Mutations in an antibody Fv modelled against a phage tail assembly protein

The target was a phage tail assembly protein from Gammaproteobacteria.

Target sequence: MAKDKGAVKVIEPVTLDTPIKRGDTEITQVYVKKPNSGSLRGTSLTDLMGMDVVGLMKVLPRITNPSLTEVEIQNMDPADLVQLGSELVGFLLPKSALPGYQED

Starting Fv, numbered sequentially along each chain: VH: EVQLVESGGGLVKPGGSLRLSCAASGFTFMYVPMNWVRQAPGKGLEWVGRIRMMFNGAPTDYAAPVKGRFTISRDDSKNTLYLQMNSLKSEDTAVYYCTTKSHGGYSGSGLEYWGQGTLVTVSS VL: QSVLTQPPSVSGAPGQRVTISCTGSSSNIGAGRPVYWYQQLPGTAPKLIIYGNTNRPSGVPDRFSASKSGPSASLAITGLQAEDEADYYCQSADRSLNRGLVFGTGTKVTVL

Computed backbone of the complex, before any changes:
Amino acid sequence: MAKDKGAVKVIEPVTLDTPIKRGDTEITQVYVKKPNSGSLRGTSLTDLMGMDVVGLMKVLPRITNPSLTEVEIQNMDPADLVQLGSELVGFLLPKSALPGYQED
Amino acid sequence: EVQLVESGGGLVKPGGSLRLSCAASGFTFMYVPMNWVRQAPGKGLEWVGRIRMMFNGAPTDYAAPVKGRFTISRDDSKNTLYLQMNSLKSEDTAVYYCTTKSHGGYSGSGLEYWGQGTLVTVSS
Amino acid sequence: QSVLTQPPSVSGAPGQRVTISCTGSSSNIGAGRPVYWYQQLPGTAPKLIIYGNTNRPSGVPDRFSASKSGPSASLAITGLQAEDEADYYCQSADRSLNRGLVFGTGTKVTVL
């Protein structure tokens, strides 16, 4: 049991098409962490699955590392926003598996 | 279980056309980019092209040897990826794989899911 | 077109260690793009064995390991076994290909 713990996937960062400037530095890579129910507070799961921008702007700051601000998300390259959103949705919906979530 | 099943390969003469299909199941097809990768007999792997999600407008990118001759499309309602190949050359003879990354927070560009491939032979 | 350079072949006796180099450029691995490794057994589709430079997917033995330094990467196989005889490919993404994928030239591993 413990000997097989190397089977857990390691989260890789999303490489941004358009780096985000922070002073003299740039954010080029962003990790999207697995959300818990608290991370999703104030959003609709149906809206998130449709890439609703308002929902993404609420959730992404809570689950990104480095943590992105709402202003950064508002101004980011839309292609990057969709890429981050697809990583979030992937945690929410292994669609072929079950109708509900699998949070464990 | 994730499955990718290519079809439509066969024998075609130079200058001809062929359309490949890739039927996908067991994952959320609409949330991932899809790739075509080919392998000429006895040779290495070669990236052919990629189509991104419809959320991005499904933009495509192609390797130089096929640009202008090959067109990638997707139909998310049917979970199917397509490769339209025109003006085929003998150099296009290869096994063609559809392939993609796993979805979810495990984001990298690693191609975790592969079909078994379909053979395209371009010969007089 | 961009390609990652690998030795055509490497060989080792059972139980030994072999390494496979993968040399890229400033437009791919040298730009910090992650490296992935694939094993292709004869007559089969490639199988991902290393992702994100160093990580093993579930089911890949820990005798496979990988590293990255500058524009280059390396795959090591320790405790070489007959079943490891296969072709191995590195892969990254390349800036000059509009962030398209680039594969290594491939390495045949022979178990003596």

Every structure here was predicted, and every binding outcome was inferred from those predictions rather than measured.

1. VL Gly52Leu was expected to be a weaker binder than the parent sequence. This CDR-L2 glycine lay at the edge of contact with target Glu12, and with leucine the model found no reliable binding mode. There was probably little room for a side chain.

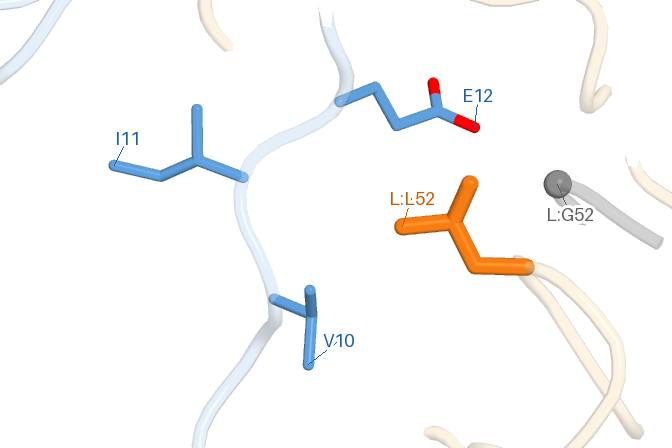
VL Gly52Leu near target Val10, Ile11 and Glu12, with the old side chain gray, the new one orange and the target blue. These views use one predicted model apiece and draw its polar contacts as dashes; the text goes by what most predictions agree on, which may be fewer bonds.

2. For VH Tyr31Asp + Ser107Met, the predicted effect was strongly negative. In CDR-H1, Tyr31 had lain against target Met49, Met51 and Val89 and hydrogen-bonded to the Met49 backbone. In CDR-H3, Ser107 had bonded to the backbone of target Glu12 and Pro13. Aspartate suits a greasy patch poorly and methionine lacks a hydroxyl, so either could explain the failure to dock convincingly.

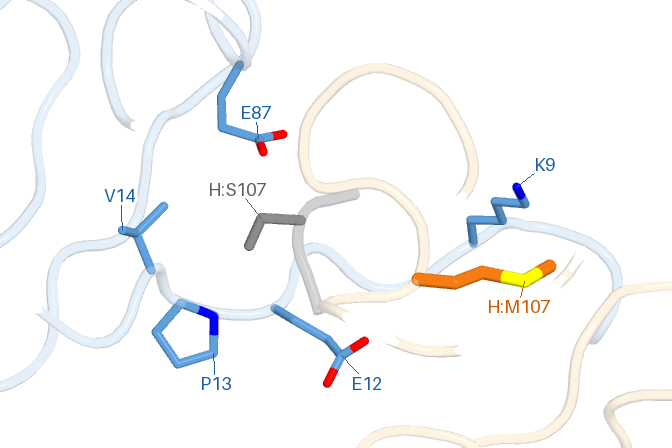
VH Ser107Met, laid onto the earlier pose, near target Glu12, Pro13 and Glu87.

3. VH Gly104Val + VL Ser58Gly left predicted binding about unchanged. Gly104 had skirted the target helix around Glu87, while valine grazed target Lys9 and Leu98. VL position 58, in CDR-L2, lost only a faint contact with target Ala7.

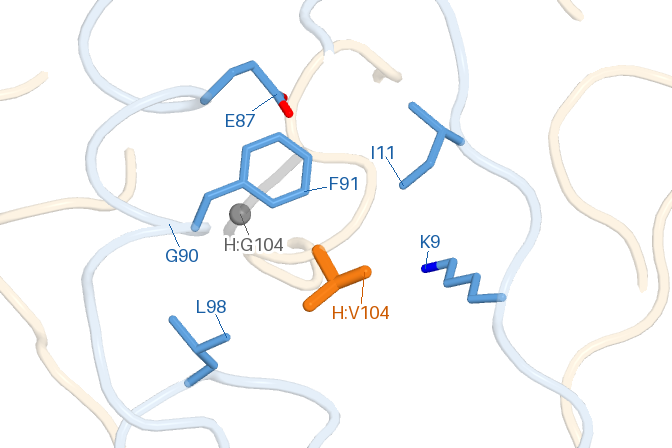
VH Gly104Val near target Lys9, Glu87, Phe91 and Leu98.

4. The predicted effect of VH Tyr106Val was neutral. The CDR-H3 ring had rested on target Lys9, Val10, Ile11 and Phe91, whereas valine reached only Lys9. Those ring contacts apparently contributed less than their extent suggested.

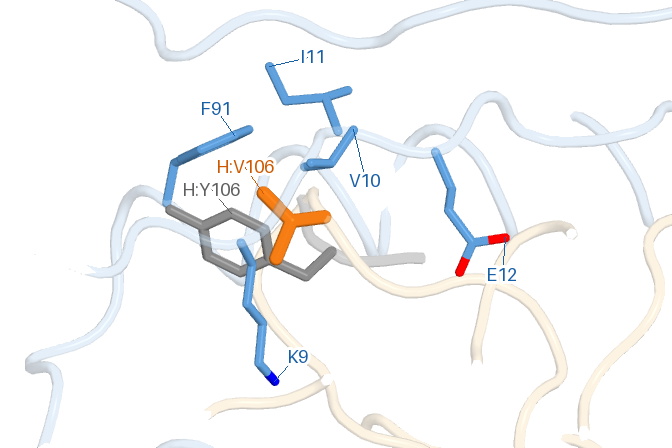
VH Tyr106Val near target Lys9, Val10, Ile11 and Phe91.

5. VH Met34Leu + Gly108Ser was expected to bind much like the parent sequence. Position 34 made no lasting target contact with either residue. Position 108 lost its backbone hydrogen bond to target Glu12, and VH Tyr106 left target Lys9. New bonds from VH Tyr31 and His103 to target Ser86 may have compensated.

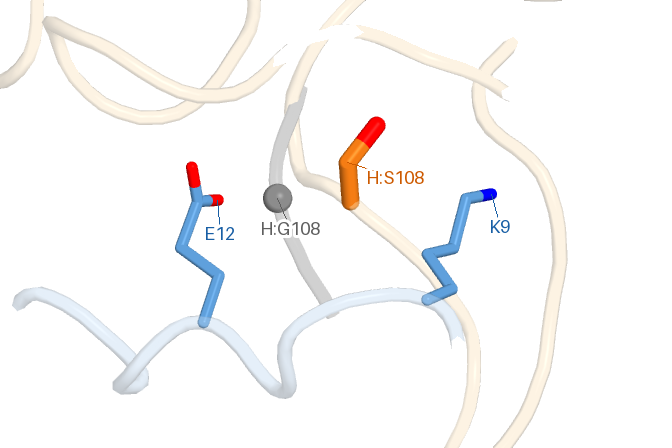
VH Gly108Ser near target Lys9 and Glu12.

6. VH His103Glu + VL Arg99Ile was predicted to be a much weaker binder. His103 had brushed target Gly90 and Leu93, and Arg99, in CDR-L3, had formed a salt bridge with target Asp17. The mutant put a charge beside a nonpolar surface and removed an ion pair, but without a dependable model of the complex, neither could be singled out.

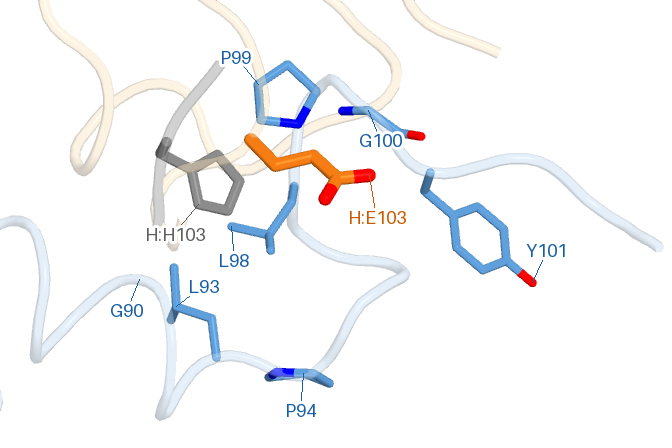
VH His103Glu near target Gly90, Leu93 and Pro94.

7. With VH Tyr31Leu + Ser102Arg, the predicted effect was strongly negative. No settled pose emerged. Leucine was hydrophobic but could not supply the tyrosine's hydrogen bond to target Met49. Ser102 had hydrogen-bonded to target Lys9, which an arginine might repel. Either change could have been responsible.

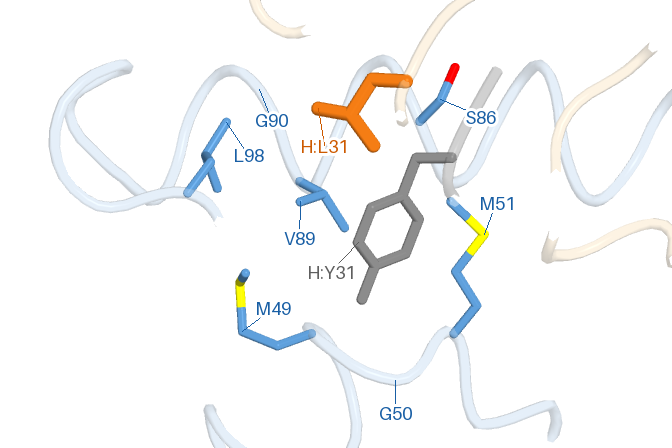
VH Tyr31Leu near target Met49, Met51 and Val89.

8. VH Asn56Gln + Gly105Tyr was expected to be a weaker binder. Asn56, in CDR-H2, had sat against target Val82, and Gly105 had made a backbone-to-backbone hydrogen bond with target Glu87. The mutant's placement was uncertain. A ring may not have fitted where the main chains met, though the longer glutamine could also have interfered.

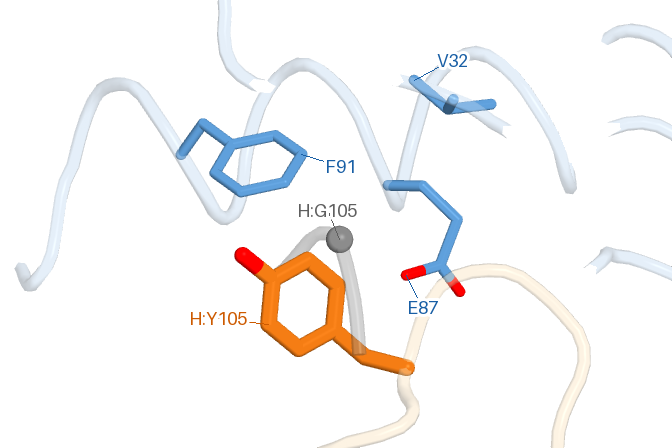
VH Gly105Tyr, laid onto the earlier pose, near target Val32, Glu87 and Phe91.

9. VH Tyr106Arg + VL Arg99Gly made little difference to predicted binding. Arg106 only skimmed target Lys9 and Glu87, and Gly99 gave up the salt bridge to target Asp17, while the VH Tyr31 backbone gained a bond to target Ser86. Both the ring and the ion pair seemed dispensable in this mutant.

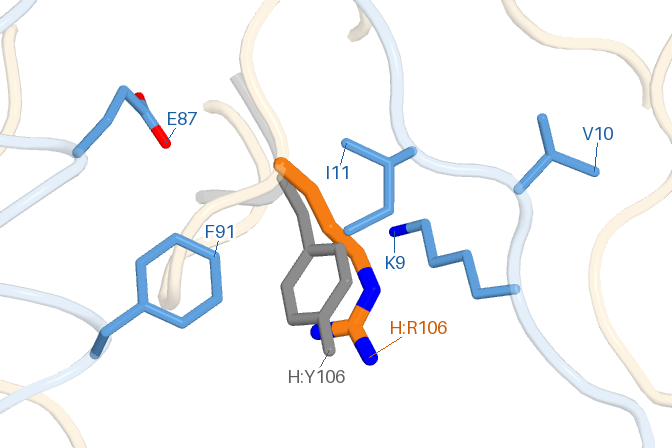
VH Tyr106Arg near target Lys9, Glu87 and Phe91.

10. On its own, VH Tyr106Arg had a neutral predicted effect. The arginine lay against target Lys95, away from the tyrosine's site, and the backbones of VH Tyr31 and Ser109 bonded to target Ser86 and Glu12, respectively. Comparison with mutant 9 implied that VL Arg99Gly had cost little.

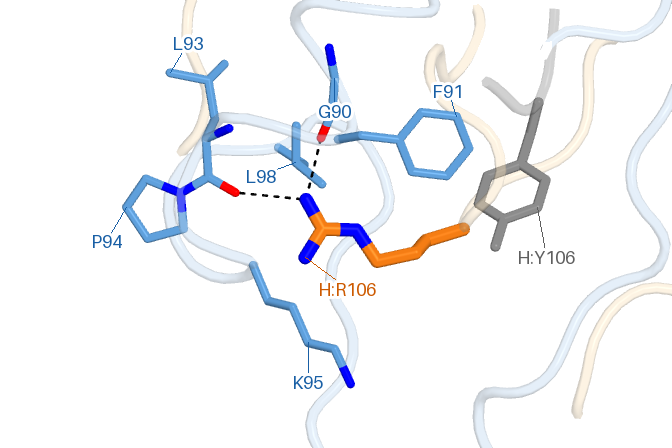
VH Tyr106Arg, with the old binder laid onto the new pose, near target Phe91, Lys95 and Leu98.

11. VL Gly52Pro was expected to be a far weaker binder. The glycine had been just within reach of target Glu12, and the proline mutant could not be placed reliably. Proline adds bulk, restricts the backbone and removes its amide hydrogen. Together with the leucine result, this suggested a need for glycine's small size or flexibility.

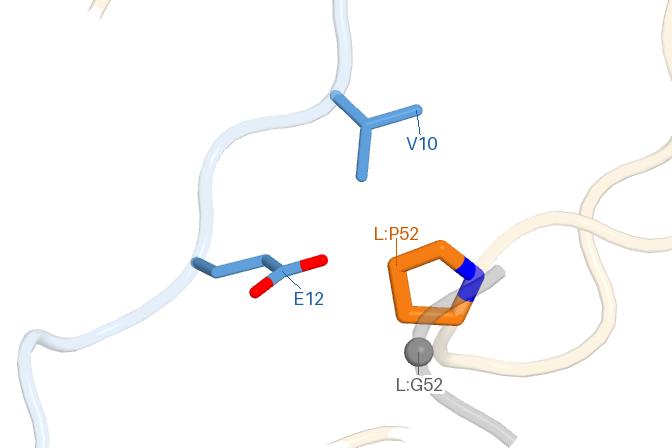
VL Gly52Pro near target Val10 and Glu12.

12. For VL Arg99Thr, the predicted effect was positive. Threonine kept only a glancing contact with target Asp17 in place of the salt bridge, while VH His103 gained a hydrogen bond to the target Ser86 backbone. Exposed ion pairs often contribute little, but glycine had brought no gain in mutant 9, so threonine may have helped the Fv seat differently. This mutant became the parent sequence.

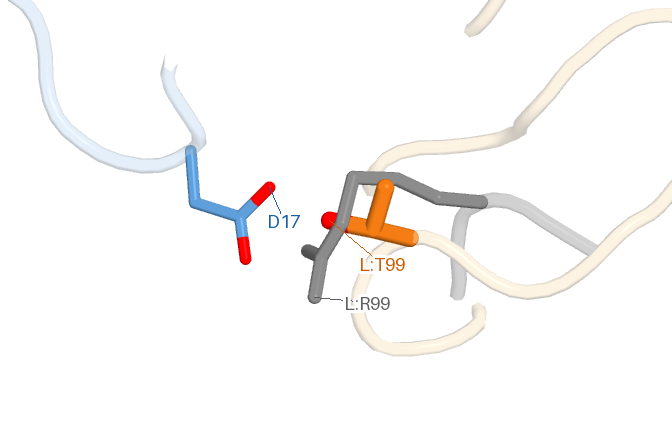
VL Arg99Thr near target Asp17.

13. VH Thr28Phe + Ser102Glu was expected to be a stronger binder. In CDR-H1, Thr28 had touched target Leu93, and the larger phenylalanine covered Ala97 and Leu98 too. Ser102 no longer had a steady partner in the parent sequence, whereas glutamate formed a salt bridge with target Lys9. Hydrophobic burial and charge pairing could each have helped, and both mutations were carried forward.

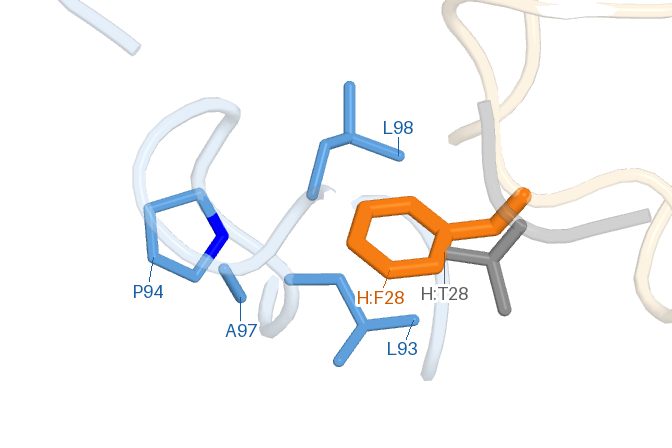
VH Thr28Phe near target Leu93, Ala97 and Leu98.

14. The predicted effect of VL Arg33His + Pro34His was positive. These CDR-L1 positions had only grazed target Thr15 and Glu12. His33 now rested on Thr15, and His34 lay against target Pro13 and hydrogen-bonded to Glu12. The VL Gly52 backbone also bonded to Glu12, and VL Thr99 met Thr15. Imidazole offers both a flat face and a hydrogen-bond donor, which plausibly suited this loop. The pair was kept in the parent sequence.

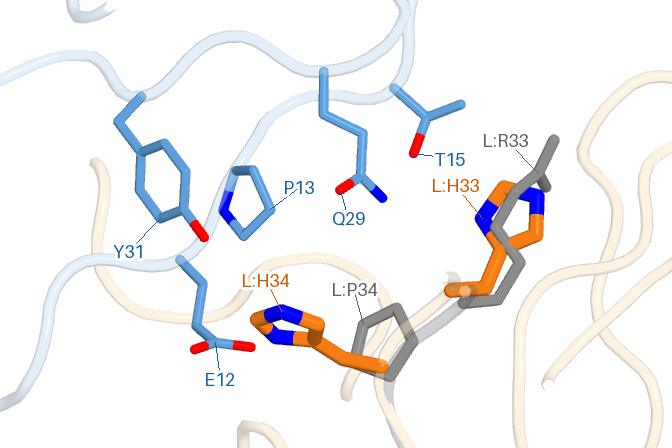
VL Arg33His + Pro34His near target Glu12, Pro13 and Thr15.

15. VH Tyr31His + VL Tyr36Glu was predicted to bind far more weakly. No credible complex was obtained. VH Tyr31 had covered target Met49, Met51, Val89 and Leu93, a patch that the smaller, more polar histidine might fill poorly. VL Tyr36, in CDR-L1, had hydrogen-bonded to target Glu12, which a glutamate would probably repel. Their effects could not be separated.

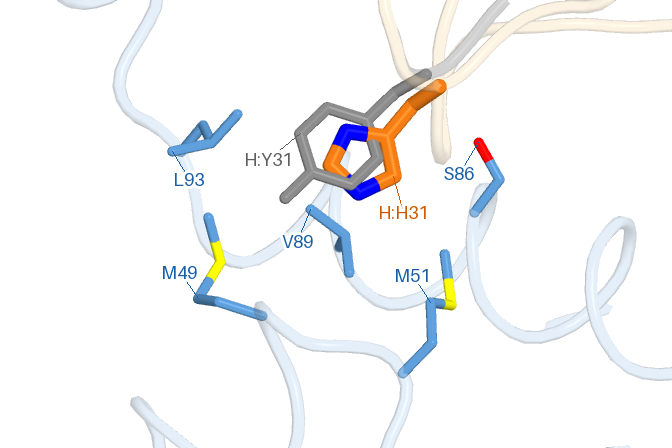
VH Tyr31His near target Met49, Met51, Val89 and Leu93.

16. VH Asn56Thr had a strongly negative predicted effect. Threonine kept the asparagine's contact with target Val82 and added Ala79, so the contacts did not explain the loss. A β-branched residue may have disfavored the CDR-H2 conformation.

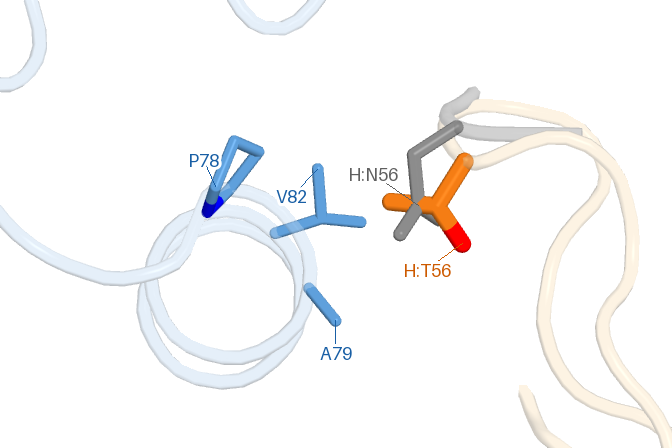
VH Asn56Thr near target Pro78, Ala79 and Val82.

17. VH Ser107Asn + VL Ser58Gly was expected to be a much weaker binder. Position 107 only brushed target Glu12 before and after, and VH Met53 gained contact with target Ser86. VL Ser58, however, lost a hydrogen bond to target Asp4 that it had not made when glycine was tolerated in mutant 3. That loss or the bulkier asparagine may have been the cause.

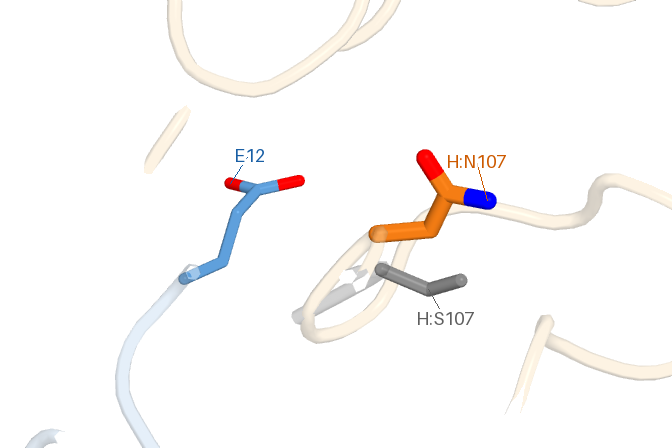
VH Ser107Asn near target Glu12.

18. For VL Tyr36His, the predicted effect was strongly negative. The tyrosine had hydrogen-bonded to target Glu12, but histidine made no persistent target contact, probably because it was too short. New contacts from VL Gly32 to target Gln29, VL His34 to target Glu12 and VH Met53 to target Ser86 did not compensate.

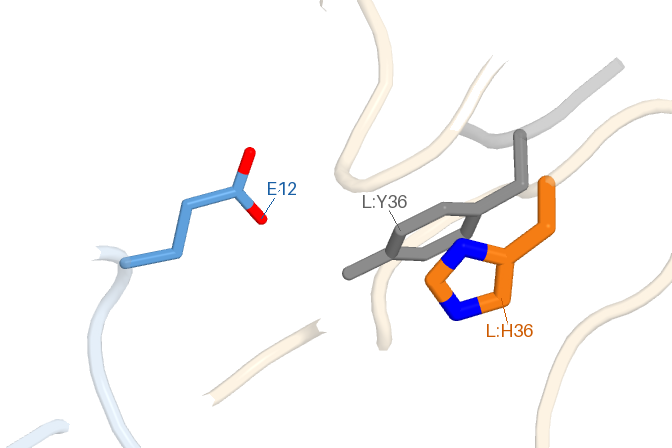
VL Tyr36His near target Glu12.

The best design was mutant 14, which carried VH Thr28Phe + Ser102Glu and VL Arg33His + Pro34His + Arg99Thr. It was expected to be a far stronger binder than the starting Fv.

Final sequence: VH: EVQLVESGGGLVKPGGSLRLSCAASGFFFMYVPMNWVRQAPGKGLEWVGRIRMMFNGAPTDYAAPVKGRFTISRDDSKNTLYLQMNSLKSEDTAVYYCTTKEHGGYSGSGLEYWGQGTLVTVSS VL: QSVLTQPPSVSGAPGQRVTISCTGSSSNIGAGHHVYWYQQLPGTAPKLIIYGNTNRPSGVPDRFSASKSGPSASLAITGLQAEDEADYYCQSADRSLNTGLVFGTGTKVTVL

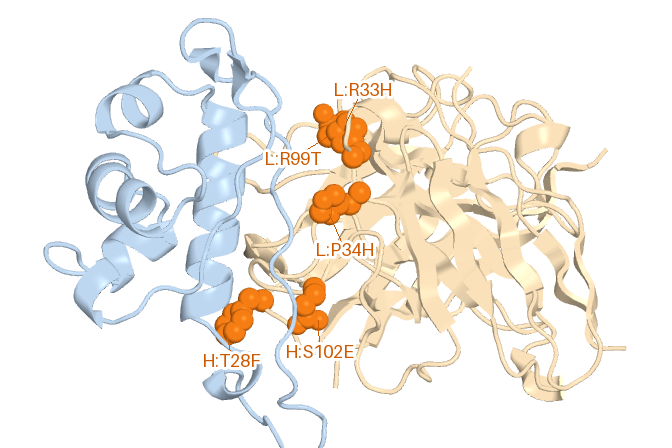
The final complex, with the target pale blue, the binder pale orange and the side chains that differ from the start as orange spheres.

On the target's hydrophobic surface, the predictions favored aromatic residues: VH Phe28 over Leu93, Ala97 and Leu98, and VH Tyr31 over Met49, Met51 and Val89. Every mutant lacking that tyrosine fared much worse, though each carried a second mutation. Nearby, VH Phe55 and Asn56 met target Val82, and threonine was a poor substitute for the asparagine.

Along the target loop from Lys9 to Asp17, the predictions favored hydrogen-bond donors, especially around Glu12. VL Tyr36 had the clearest support, accompanied by the histidines at VL 33 and 34, framework VL Tyr51 against target Val10, and a glycine at VL 52. Threonine was preferred to arginine at VL 99. VH Lys101 and Arg52 paired with target Glu87 and Asp17 but were never varied, and the salt bridge from VH Glu102 to target Lys9 was not a steady feature of the final model. VH 106 tolerated valine and arginine despite the tyrosine's broad contacts.

The predictions argued against adding bulk at VL 52 or shortening VL Tyr36. Less certainly, they also disfavored enlarging VH Gly105 or Ser107, placing acids against the hydrophobic surface, and setting like charges opposite target Lys9 or Glu12.